User: The target is a DUF2283 domain-containing protein: MKIKYSSDADILLIELRDGKPIDSIDLKEGVILHLDDKGLPIEIEILDASKIVSLKEISVMTPLEASA

The starting minibinder is: SPLRDVMVEVIRRIGGSIERGEPDPSLPELFERYKEAVERAGPEAFRRFPHLFTSIAVLLRRYLRAFPDDEAVQAEADEMIALIESQ

Advisor: All structures and outcomes described here are computed predictions, not measurements, and real binding may differ.

User: The first candidate changes binder Arg12 to Met. The arginine, on helix 1, touches target Leu47 and forms salt bridges with Glu29 and Asp48. Is binding preserved, improved, or reduced?

Advisor: Reduced, in the prediction, so the starting design remains the current lead. Methionine rests against target Glu29, Gly30 and Leu47, but these contacts probably cannot replace the lost charge pairing.

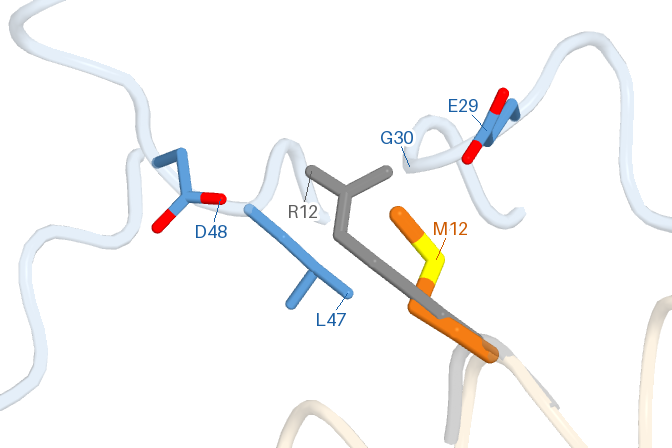
Binder Arg12 to Met, with the old side chain gray, the new one orange, and target Glu29, Gly30, Leu47 and Asp48 blue. In every panel, a dashed line is a polar contact in that particular model; the text counts only contacts that most of the models share.

User: Any binding penalty from binder Arg4 to Phe with Phe49 to Ile? Arg4 hydrogen-bonds to the target's Ala9 backbone and pairs with Asp48; Phe49 lies against target Asp8 and Ala9.

Advisor: Yes, a large predicted penalty. The binder has no reliable placement, so new contacts are unknown. Losing either the charge or the aromatic ring could be responsible.

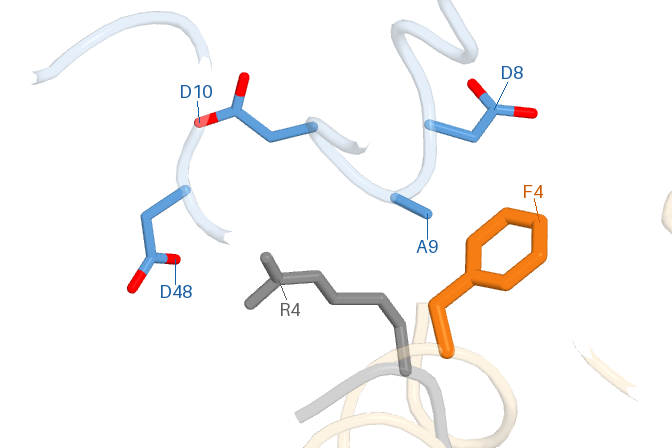
Binder Arg4 to Phe, with target Asp8, Ala9, Asp10 and Asp48.

User: Binder Arg48, on helix 3, forms a salt bridge with target Asp8. Should I prioritize Arg48 to Asn when choosing which binders to make?

Advisor: No, deprioritize it; predicted binding falls sharply. Asparagine makes no lasting contact with the target. Short and neutral, it apparently cannot hold this acidic loop as arginine does.

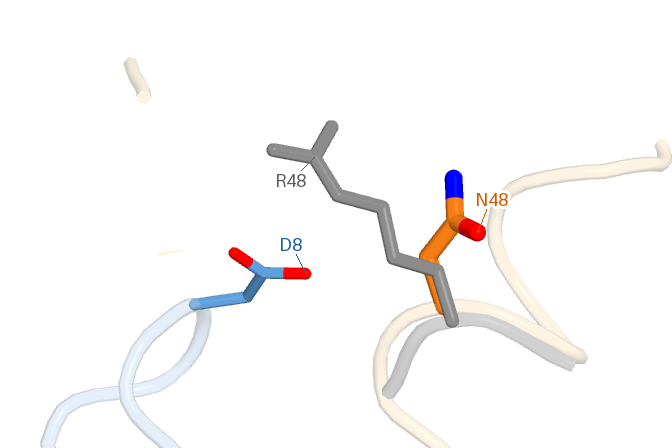
Binder Arg48 to Asn, with target Asp8.

User: Binder Glu19, on helix 1, has no consistent target contact. After Glu19 to Met, how well does this binder bind?

Advisor: Probably about as well as before, by the prediction, and the edit is not kept. Methionine reaches target Asp26, but a nonpolar side chain likely gains little beside a carboxylate.

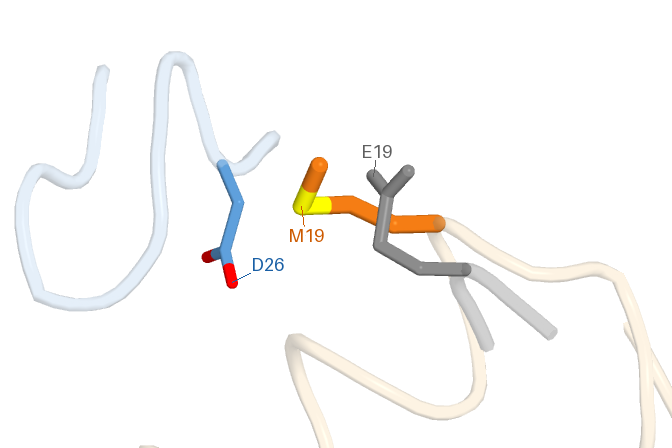
Binder Glu19 to Met, with target Asp26.

User: Evaluate the effect on affinity of binder Arg12 to Lys with Leu52 to Lys. Arg12 pairs with target Glu29 and Asp48, while Leu52, on helix 4, sits against target Ala9 and Ile11.

Advisor: Predicted affinity decreases greatly, and no dependable complex emerges. Lysine preserves the charge at position 12 but brings one to a nonpolar patch at 52. That makes the latter more suspect, though the edits are not separated.

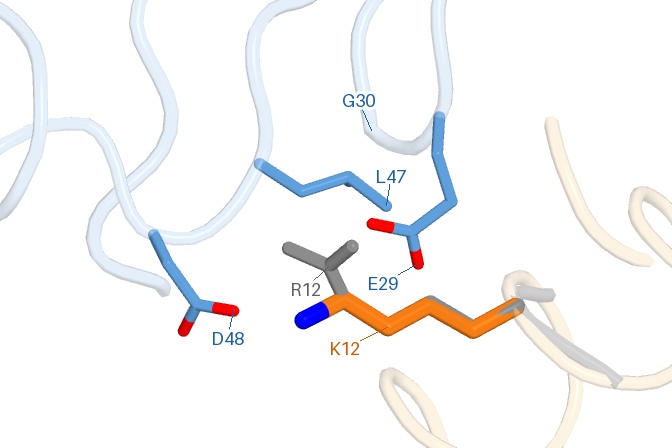
Binder Arg12 to Lys, overlaid on the current lead's pose, with target Glu29, Gly30, Leu47 and Asp48.

User: At those same binder positions, is binding preserved, improved, or reduced following Arg12 to His with Leu52 to Tyr?

Advisor: Greatly reduced, according to the model, which cannot settle on how the chains meet. Histidine is mostly neutral and probably gives up the salt bridges, while tyrosine may crowd the leucine's site. Either could explain the result.

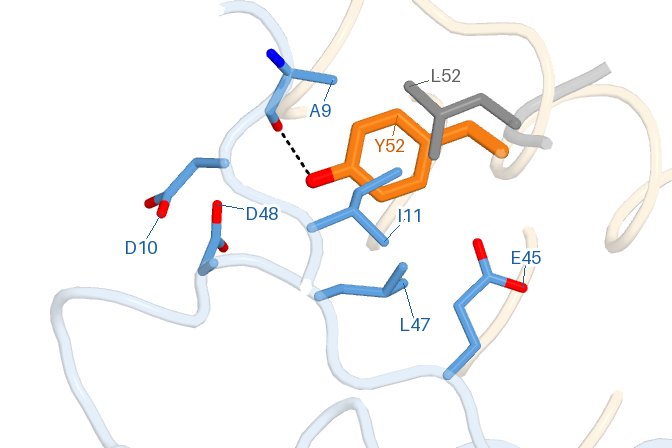
Binder Leu52 to Tyr, with target residues including Ala9, Ile11, Glu45 and Leu47.

User: Binder Arg62, on helix 4, hydrogen-bonds to the side chain and backbone of target Ser24 and pairs with Asp26. Any binding penalty from Arg62 to His?

Advisor: Yes, a penalty is predicted. Histidine keeps the hydrogen bonds to target Ser24 and also bonds to Asp23, but loses the packing against Ser24 and the Asp26 salt bridge. Hydrogen bonding alone seems insufficient here.

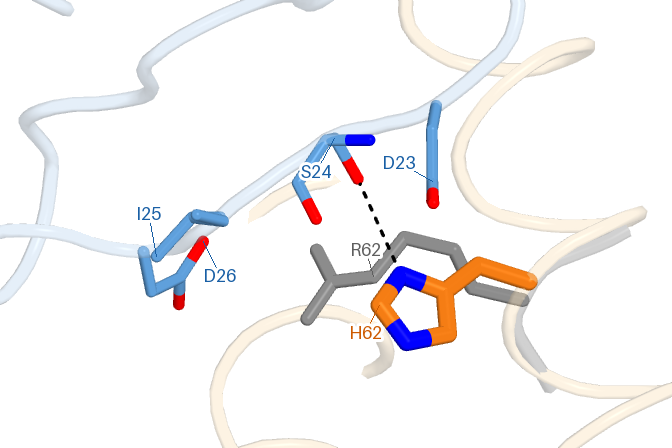
Binder Arg62 to His, with target Asp23, Ser24, Ile25 and Asp26.

User: Binder Thr54, on helix 4, leans on target Pro21. Should I prioritize Thr54 to Met?

Advisor: No particular reason to; predicted binding is essentially unchanged, and the current lead stays. Methionine meets the same proline and finds no new partner, so its extra length appears to add little.

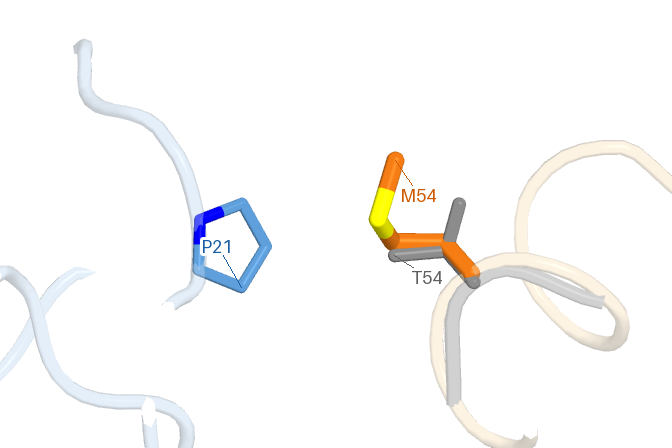
Binder Thr54 to Met, with target Pro21.

User: Binder Arg48 pairs with target Asp8, and binder Arg62 holds target Ser24 and Asp26. After Arg48 to His with Arg62 to Leu, how well does this candidate bind?

Advisor: Probably far less well, the model suggests, and its position on the target becomes uncertain. The individual shares are unknown, but the result fits the earlier losses from replacing either arginine alone.

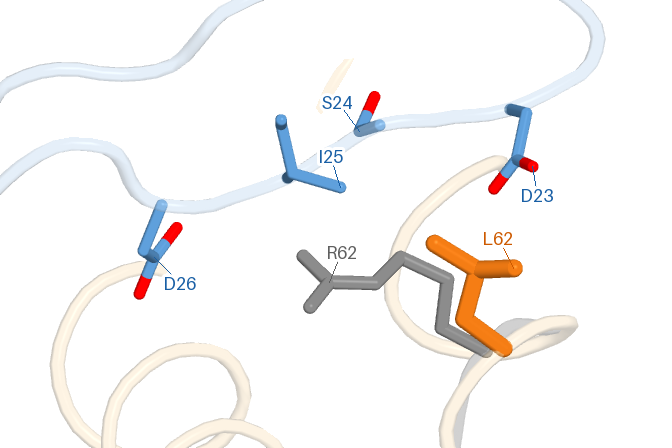
Binder Arg62 to Leu, with target Asp23, Ser24, Ile25 and Asp26.

User: Binder Val38, on helix 2, makes no stable target contact. Evaluate the effect of Val38 to Leu on affinity.

Advisor: No discernible effect on computed affinity, so valine stays. Leucine does not engage the target either, as might be expected of a conservative edit away from the interface.

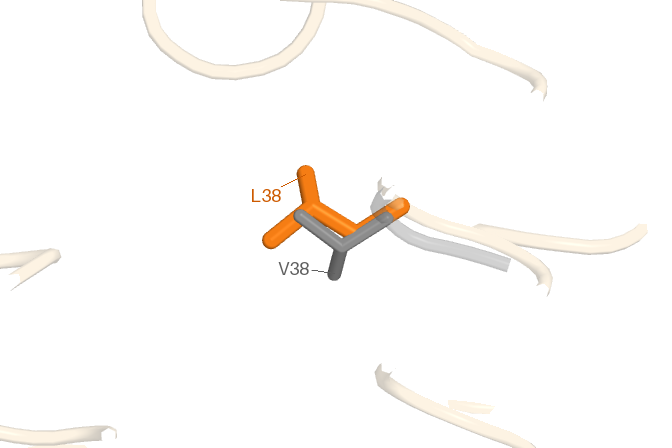
Binder Val38 to Leu, with no target residue near enough to draw.

User: Binder Val58, on helix 4, lies along target Pro21, Ile22, Asp23 and Ser24. Is binding preserved, improved, or reduced following Val58 to Ile?

Advisor: Improved, in the prediction, and this candidate becomes the current lead. Isoleucine touches the same residues. It keeps valine's branching near the backbone and adds a carbon, which may fill the space against this stretch more snugly.

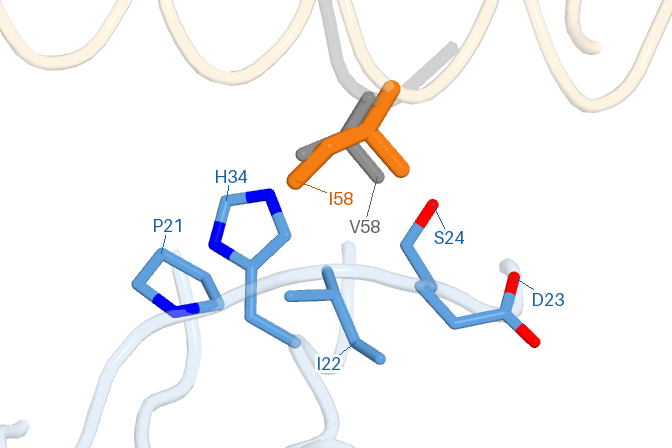
Binder Val58 to Ile, with target Pro21, Ile22, Asp23, Ser24 and His34.

User: Any binding penalty from binder Val8 to Met with Ser55 to Asn? Val8, on helix 1, grazes target Leu47 and Asp48; Ser55, on helix 4, hydrogen-bonds to target His34 and Glu45.

Advisor: Yes, a predicted penalty, so neither edit is kept. Asparagine retains serine's partners, and methionine settles against target Leu47. However, binder Ile11 loses that leucine, and binder Arg12 loses target Glu29. The longer methionine may displace its helix neighbours, though asparagine could also contribute.

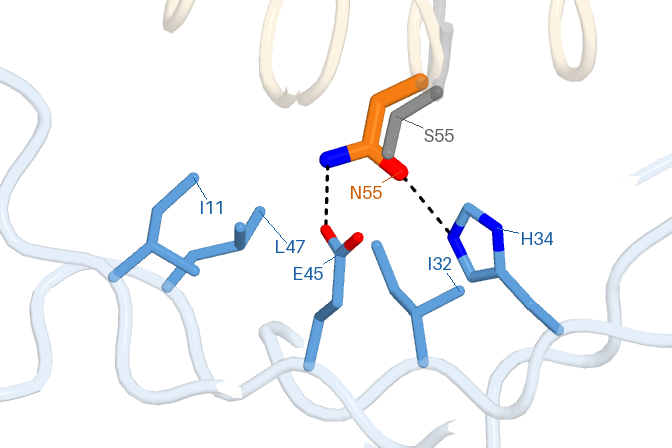
Binder Ser55 to Asn, with target Ile11, Ile32, His34, Glu45 and Leu47.

User: Should I prioritize binder Arg4 to Glu? The arginine, on helix 1, engages target Ala9 and Asp48.

Advisor: No, deprioritize it; expected binding falls steeply, leaving no trustworthy bound arrangement. Reversing the charge probably turns attraction to target Asp48 into repulsion, with Asp8 and Asp10 also nearby.

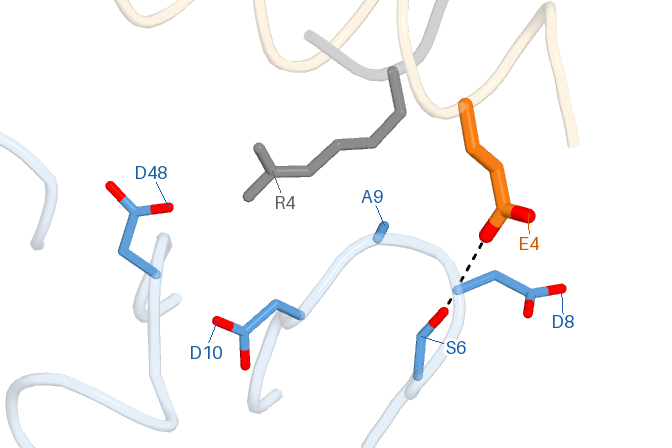
Binder Arg4 to Glu, with target Ser6, Asp8, Ala9, Asp10 and Asp48.

User: Binder Phe49, in a loop, covers target Asp8 and Ala9. After Phe49 to Thr, how well does this binder bind?

Advisor: Far less well than before, by the prediction, and it cannot be placed with confidence. A small polar side chain probably cannot reproduce the ring's broad contact with the target loop.

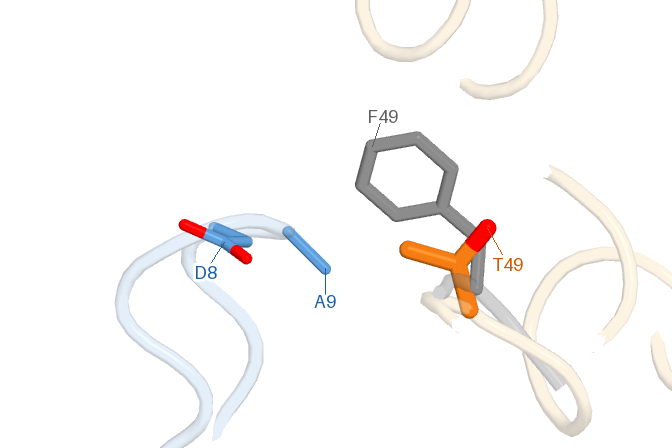
Binder Phe49 to Thr, overlaid on the current lead's pose, with target Asp8 and Ala9.

User: Evaluate the effect on affinity of binder Leu52 to Met with Ser55 to Thr. The leucine contacts target Ala9 and Ile11, and the serine bonds to target His34 and Glu45.

Advisor: Modelled affinity decreases greatly, so the current lead stands. Threonine keeps the hydrogen bonds and adds packing against the same partners, and binder His51 gains contacts with target Glu43 and Glu45. But methionine loses target Ile11, and binder Arg12 no longer rests against target Glu29. Losing leucine's branched shape may outweigh the gains, although this pair does not isolate it.

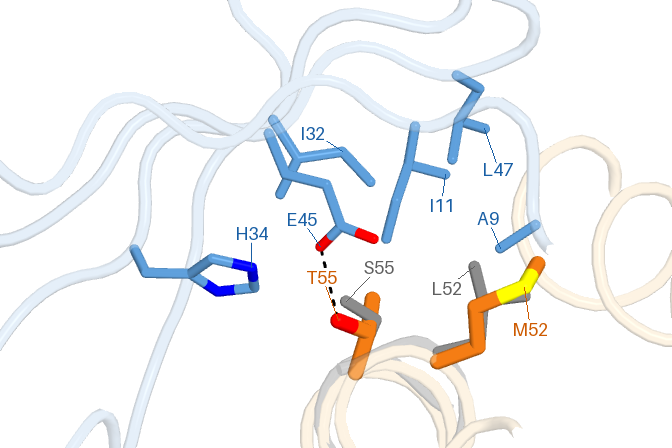
Binder Ser55 to Thr and Leu52 to Met, with target residues including Ala9, Ile11, His34 and Glu45.

User: Is binding preserved, improved, or reduced following binder Thr54 to Ile with Ser55 to Thr? Thr54 touches target Pro21, and Ser55 bonds to target His34 and Glu45.

Advisor: Improved, the model predicts, and both edits join Ile58 in the current lead. Binder Thr55 again adds packing to its hydrogen bonds, while Ile54 only brushes target Pro21 and binder Ile58 loses target Ser24. Threonine's extra methyl is a plausible source of the gain, but neither edit is tested alone. Since Thr55 is tolerated here, Met52 looks the likelier problem in the previous candidate.

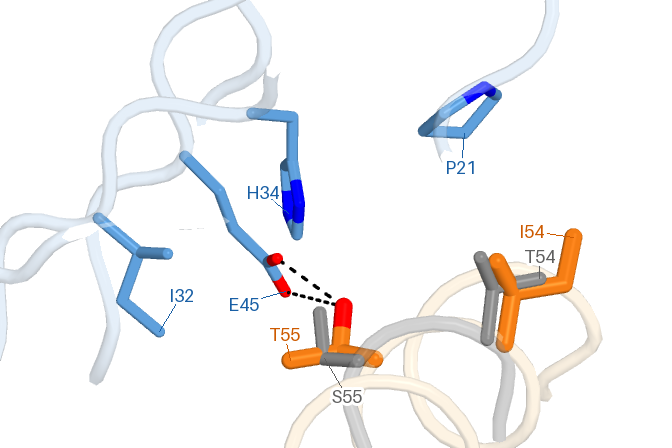
Binder Ser55 to Thr and Thr54 to Ile, with target Pro21, Ile32, His34 and Glu45.

User: Binder Leu59, on helix 4, only just reaches target Ser24. Any binding penalty from Leu59 to His?

Advisor: None; it's a large predicted bonus, and this candidate becomes the current lead. Histidine hydrogen-bonds to target Asp26 and lies against Ile32. Its ring offers both polar nitrogens and a flat face, which likely suits a site where an acid adjoins a hydrophobic residue. Binder His51 also gains a hydrogen bond to target Glu45, and binder Arg62 now touches target Ile25.

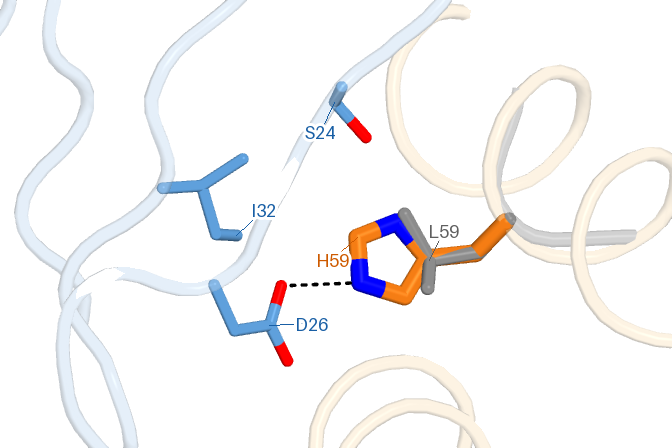
Binder Leu59 to His, with target Ser24, Asp26 and Ile32.

User: Which design is best overall?

Advisor: The one carrying binder Thr54 to Ile, Ser55 to Thr, Val58 to Ile and Leu59 to His. It is predicted to bind far better than the start, with a confidently modelled interface.

Its sequence is: SPLRDVMVEVIRRIGGSIERGEPDPSLPELFERYKEAVERAGPEAFRRFPHLFITIAIHLRRYLRAFPDDEAVQAEADEMIALIESQ

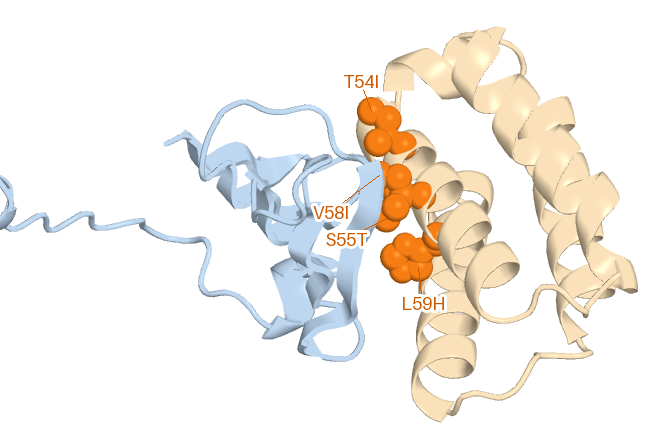
The whole final complex, with the target pale blue, the binder pale orange, and side chains that differ from the start as orange spheres.

User: What does this target want from a binder?

Advisor: The predictions favor arginines facing its acidic residues: binder Arg4 with target Asp48, Arg12 with target Glu29 and Asp48, Arg48 with target Asp8, and Arg62 with target Asp26 and nearby Ser24. They also favor well-fitted nonpolar side chains: aromatic Phe49 over target Asp8 and Ala9, Leu52 against target Ala9 and Ile11, and Ile58 along target Pro21 to Asp23.

On the target's strands, they favor binder residues that both pack and hydrogen-bond: His59 at target Asp26 and Ile32, and probably Thr55 at target His34 and Glu45. Binder Ile11, His51 and Arg65 also make contacts but are untested, while the edits at binder positions 19, 38 and 54 suggest some tolerance.

The predictions argue against neutralizing or reversing the tested arginines, or shrinking Phe49. Replacing Leu52 also looks risky, though that evidence comes only from paired edits. Above all, they favor adding contacts without giving up the existing salt bridges.